# A minibinder for a Sphingomonas acyl-CoA thioesterase

A phenylalanine projects from a helix of the target, an acyl-CoA thioesterase from Sphingomonas, next to the open edge of a β-sheet. The 83-residue minibinder studied here meets this ring with both a helix and a strand. All structures and binding effects described are predicted by computation, not measured.

Target sequence: MSLDNLSRRASNRPAVRERRLERIMARNQFWMTERIRVRFTEVDRQSIVQNGAYFTYFSVALNEYFRALPFDRDGENPGAGFHVVSAEIQYRAPLRFDELFDIGARISRVGRSSFTMAYEIFRADGEDAIITGSQVWVNTDQTTRKATPLPDSFRDRVAAAEKQNVEFA

Starting binder: DDDEDFDIVEVESDDGRPAFEVIAPVDDFDSPARIMHALATAAMEKHDGVGGDMTISIRLQRIPSDDDDDPDLYRARAVVEAH

The phenylalanine is target F55, and binder M36 and I58 lie against it. The binder's first helix runs past target N51, G52, A53 and V84, while its third strand pairs with the backbone of target V85, A87, I89 and Y91. Each variant is made from, and compared with, the best design so far, called the reference.

1. With I56A and I58M, the variant ranks worse than the starting design, which remains the reference. Both strand residues keep their backbone hydrogen bonds. Binder A56 no longer reaches target Y91, while M58 touches target A87 as well as F55. Alanine suits β-strands less well than isoleucine, a possible cause, though the two swaps are not separated.

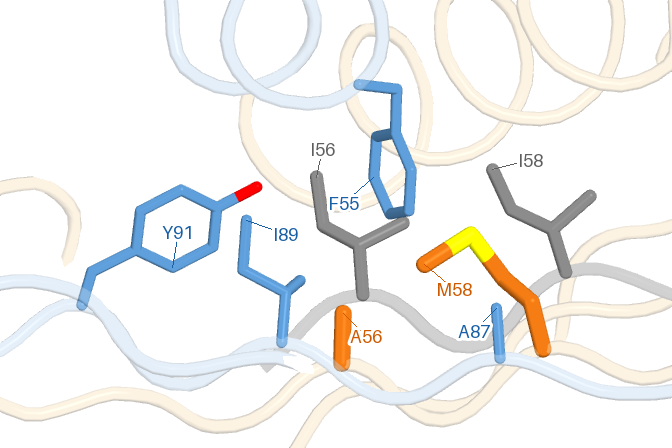
The I56A and I58M swaps near target F55, A87, I89 and Y91, with old side chains gray, new ones orange and target residues blue. These views use one predicted model apiece and draw its polar contacts as dashes; only those that persist from model to model count as bonds in the text.

2. H37Y and M54K together raise predicted affinity, and this variant becomes the reference. Binder Y37 covers target G52 and A53 as the histidine did, and its longer reach adds a hydrogen bond to Q50. Nearby, binder A40 gains contact with target F55, T41 with the backbone of G52, and M44 with Y91. Binder K54 simply keeps the backbone bond to target Y91. A better-seated helix may explain the gain, but either swap could contribute.

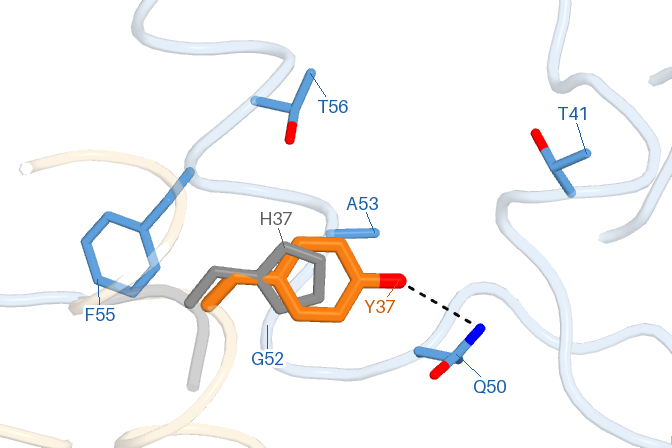
H37Y beside target Q50, G52 and A53.

3. The pair I58T and E81Q is disfavored by the calculation and is dropped. The binder adopts a different pose, in which T58 leaves target F55 and bonds to the backbone of I89 instead of A87. Threonine is plausibly too small and polar to hold the strand against the ring. Binder position 81 has no steady contact in either the reference or the variant.

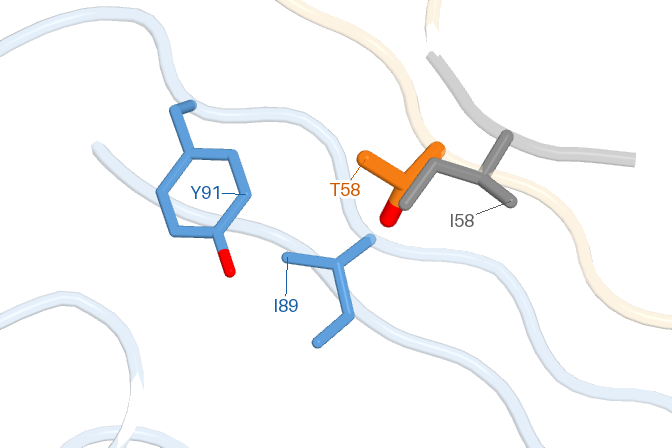
I58T near target I89 and Y91, with the old binder laid onto the new pose.

4. P32E with D53E leaves predicted affinity about level, so the reference stands. Binder E32 still rests on target V84 and adds hydrogen bonds to its backbone and to H83. Binder E53 adds a salt bridge to target R92 and a hydrogen bond to Q90. These polar links may only repay the cost of displacing water from the charged groups.

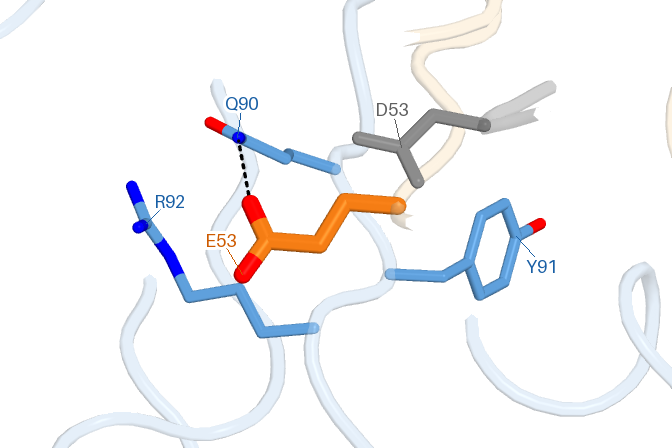
D53E beside target Q90, Y91 and R92.

5. A variant carrying M44F and D72S is less likely to bind, by the model, and is set aside. The flexible binder M44 touches both target N51 and Y91, whereas the rigid F44 keeps only N51, and binder T41 loses its bond to target G52. Binder S72 also gives up the salt bridge to target R145. Either loss could matter.

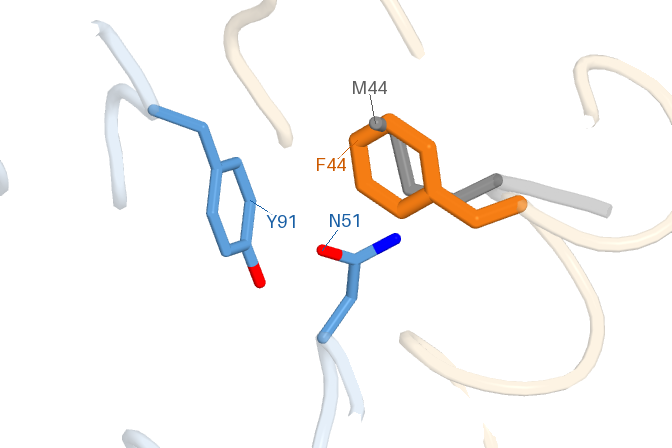
M44F beside target N51 and Y91.

6. A33F and T41Q rank better and are carried forward. Binder A33 only grazes the target, but F33 lies against its F58, S59, L62, Q135 and W137, and binder F29 now joins in at L62 and W137. Further along the helix, Q41 hydrogen-bonds to target Q50 and the backbones of N51 and G52. Covering a largely nonpolar patch with a ring is a likely source of the gain, although the glutamine may share in it.

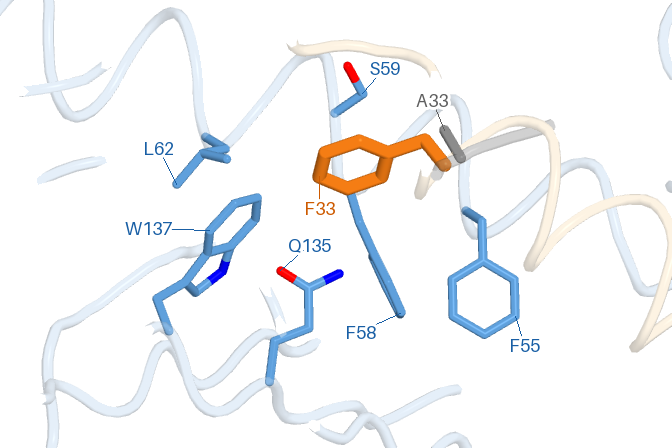
A33F among target F55, F58, S59, L62, Q135 and W137.

7. On introducing K54S and I56W, predicted affinity falls sharply, and neither is kept. The pose shifts and the strand slips: binder W56 takes over the backbone bond to target Y91 from position 54, and I58 pairs with target I89. Binder F33 loses target F58 and S59. Tryptophan may be too bulky for the original alignment, though the loss of lysine may also count.

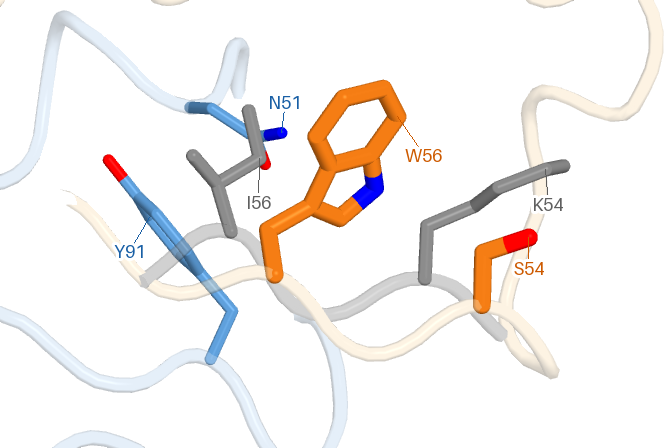
I56W and K54S near target N51 and Y91, with the old binder laid onto the new pose.

8. E10D plus R59D ranks about the same, and the reference is retained. Binder position 10 has no steady contact before or after. Binder R59 leans on target S86, while the shorter D59 hardly reaches it, and binder F33 loses target F58 and Q135. These contacts, and the positive charge at 59, appear dispensable.

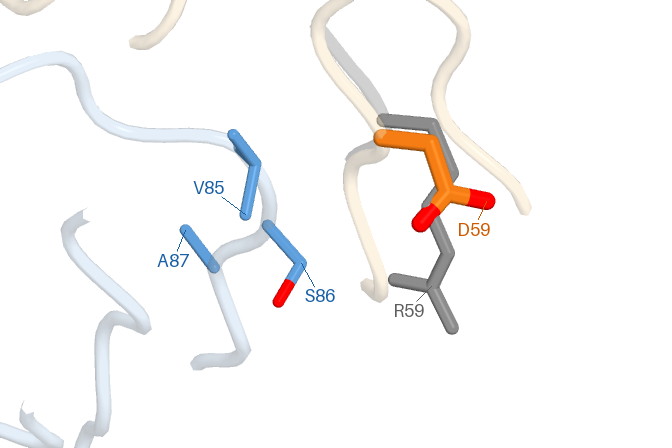
R59D beside target V85, S86 and A87.

9. The calculation strongly disfavors A40L with K54S, and the variant is discarded. Binder L40 touches target G52 as well as F55, and S54 keeps the backbone bond to Y91. Binder Q41 loses target Q50, and F33 loses F58 and Q135, though the latter changes were tolerated in variant 8. Leucine may wedge the helix outward, but K54S is common to this variant and variant 7, so the cause is uncertain.

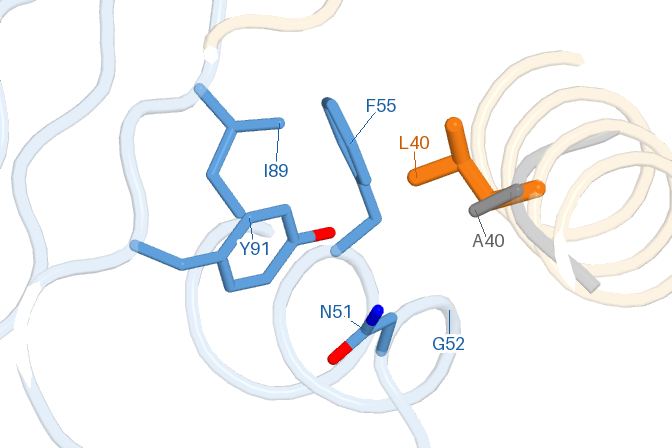
A40L near target N51, G52, F55, I89 and Y91, with the old binder laid onto the new pose.

10. Y37F combined with L60D ranks far worse, leaving the reference in place. Binder F37 still covers target G52 and A53 but has no hydroxyl for Q50. Binder D60 holds on to target V85 while losing leucine's contacts with V84 and S86, and binder R62 loses its hydrogen bond to target H83. A carboxylate against valines is probably costly, and the missing hydroxyl may add to the penalty.

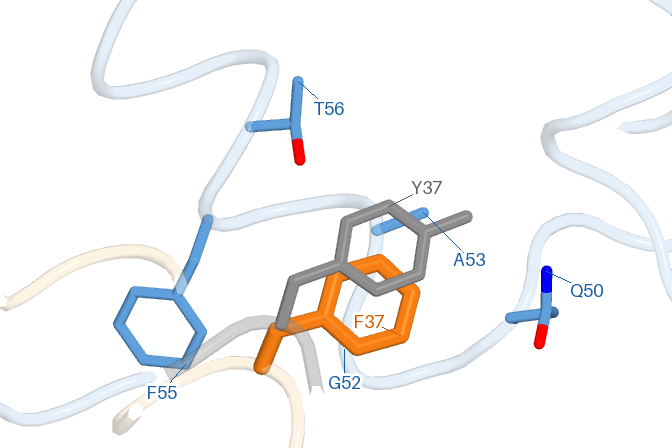
Y37F beside target Q50, G52 and A53.

11. With G51S and I56V, the binder is more likely to bind, by the model, and becomes the new reference. Binder position 51, in a loop, has no steady target contact either way. Binder V56 keeps its backbone bond and packing with target I89 but lets go of Y91, and Q41 loses target Q50. The contacts do not explain the gain. Beside the alanine and tryptophan variants, it suggests that position 56 suits a compact β-branched residue.

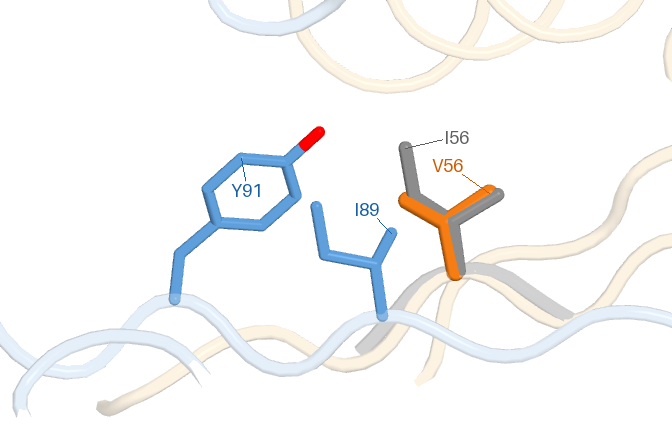
I56V beside target I89 and Y91.

12. K54E and Y74E bring a large fall in predicted affinity and are not adopted. Binder E54 keeps the backbone bond to target Y91, while E74 loses the tyrosine's faint contact with H83 and V84. The pose shifts, taking binder F29 off target L62 and W137. Two new acidic groups may unsettle an already acidic binder, but the local contacts say little about why.

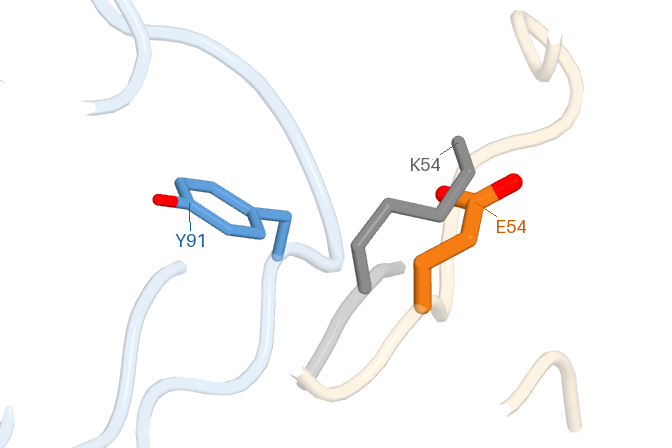
K54E near target Y91, with the old binder laid onto the new pose.

13. A40Q paired with K54E is much less likely to bind, by the model, and the reference is unchanged. In a shifted pose, binder Q40 leaves target F55 for N51 and Y91, E54 loses its backbone bond to Y91, and F29 again comes off L62 and W137. Glutamine may be too long and polar for alanine's place. However, every variant that removes K54 fares far worse, always with a second swap, so the lysine may matter in a way its contacts do not show.

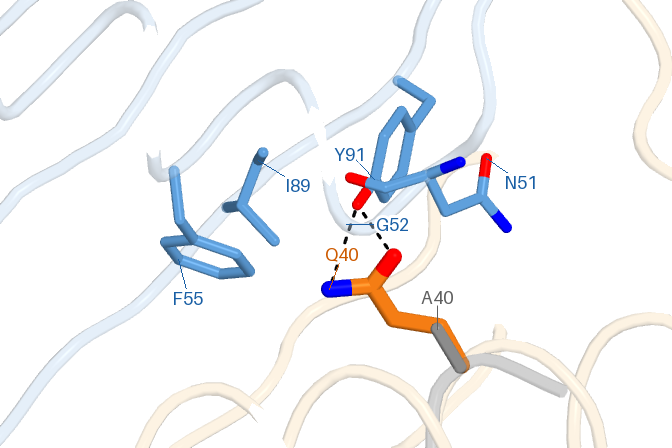
A40Q near target N51, G52, F55, I89 and Y91, with the old binder laid onto the new pose.

14. The calculation is about indifferent to I58M with D72N, and they are not carried forward. Binder M58 keeps target F55 and adds packing on A87, while N72 replaces the salt bridge to target R145 with a hydrogen bond. Binder L60 loses target V84 and S86 without evident cost. This tolerance points toward I56A as the liability in variant 1, although the backgrounds differ.

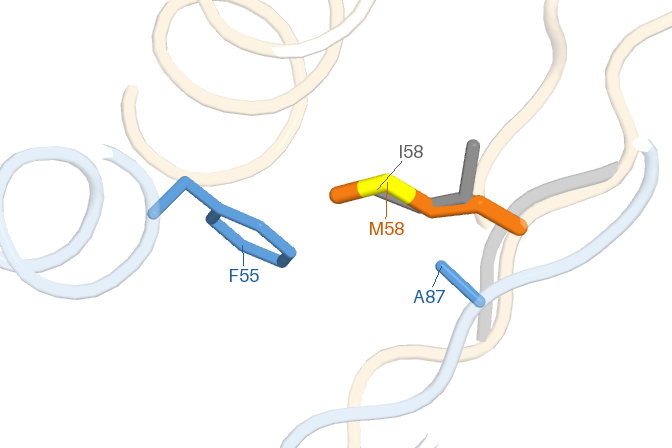
I58M beside target F55 and A87.

15. After Q41N and S57Y, predicted affinity holds roughly steady, and the reference stays. Binder N41 keeps the bonds to the backbones of target N51 and G52 and adds one to Q50, so either amide appears to serve. Binder Y57 rests on target E88 in place of serine's hydrogen bond, and binder T55 loses contact with that glutamate.

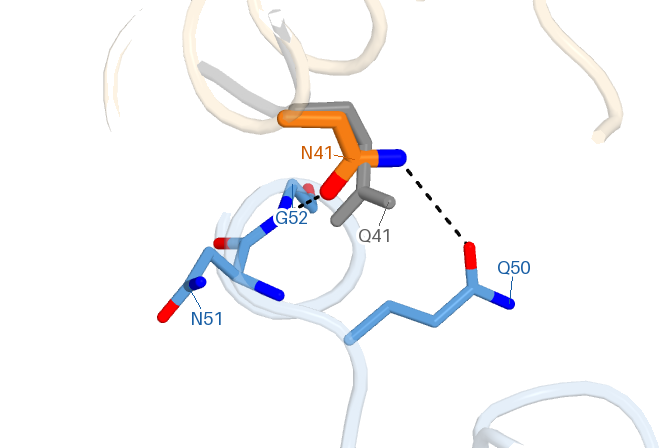
Q41N beside target Q50, N51 and G52.

The best design overall is variant 11, which carries A33F, H37Y, T41Q, G51S, M54K and I56V. It ranks far better than the start, and its interface is predicted with confidence.

Final binder: DDDEDFDIVEVESDDGRPAFEVIAPVDDFDSPFRIMYALAQAAMEKHDGVSGDKTVSIRLQRIPSDDDDDPDLYRARAVVEAH

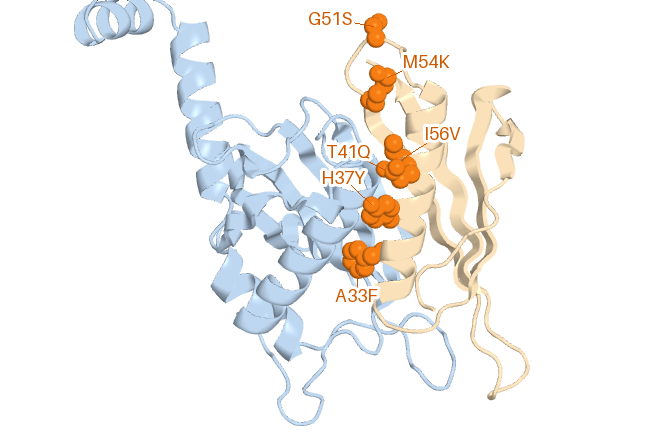
The final complex, with the target pale blue, the binder pale orange and side chains that differ from the start as orange spheres.

The predictions favor a strand paired with target V85, A87, I89 and Y91, and a helix that closes with it around F55. On the binder's strand, they favor lysine at 54, a compact β-branched residue at 56, isoleucine or methionine at 58, and leucine at 60. On its helix, they favor an aromatic ring at 33 for target L62 and W137, tyrosine at 37 for Q50, alanine at 40 against F55, an amide at 41 for the backbone of N51 and G52, and methionine at 44 for Y91.

Extra polar links from binder positions 32 and 53 bring no predicted gain. The calculation disfavors variants with more bulk at 40 or 56, alanine at 56, phenylalanine at 44, polar groups at 58 or 60, or serine or glutamate at 54. Because every swap comes with a partner, each of these preferences remains an inference.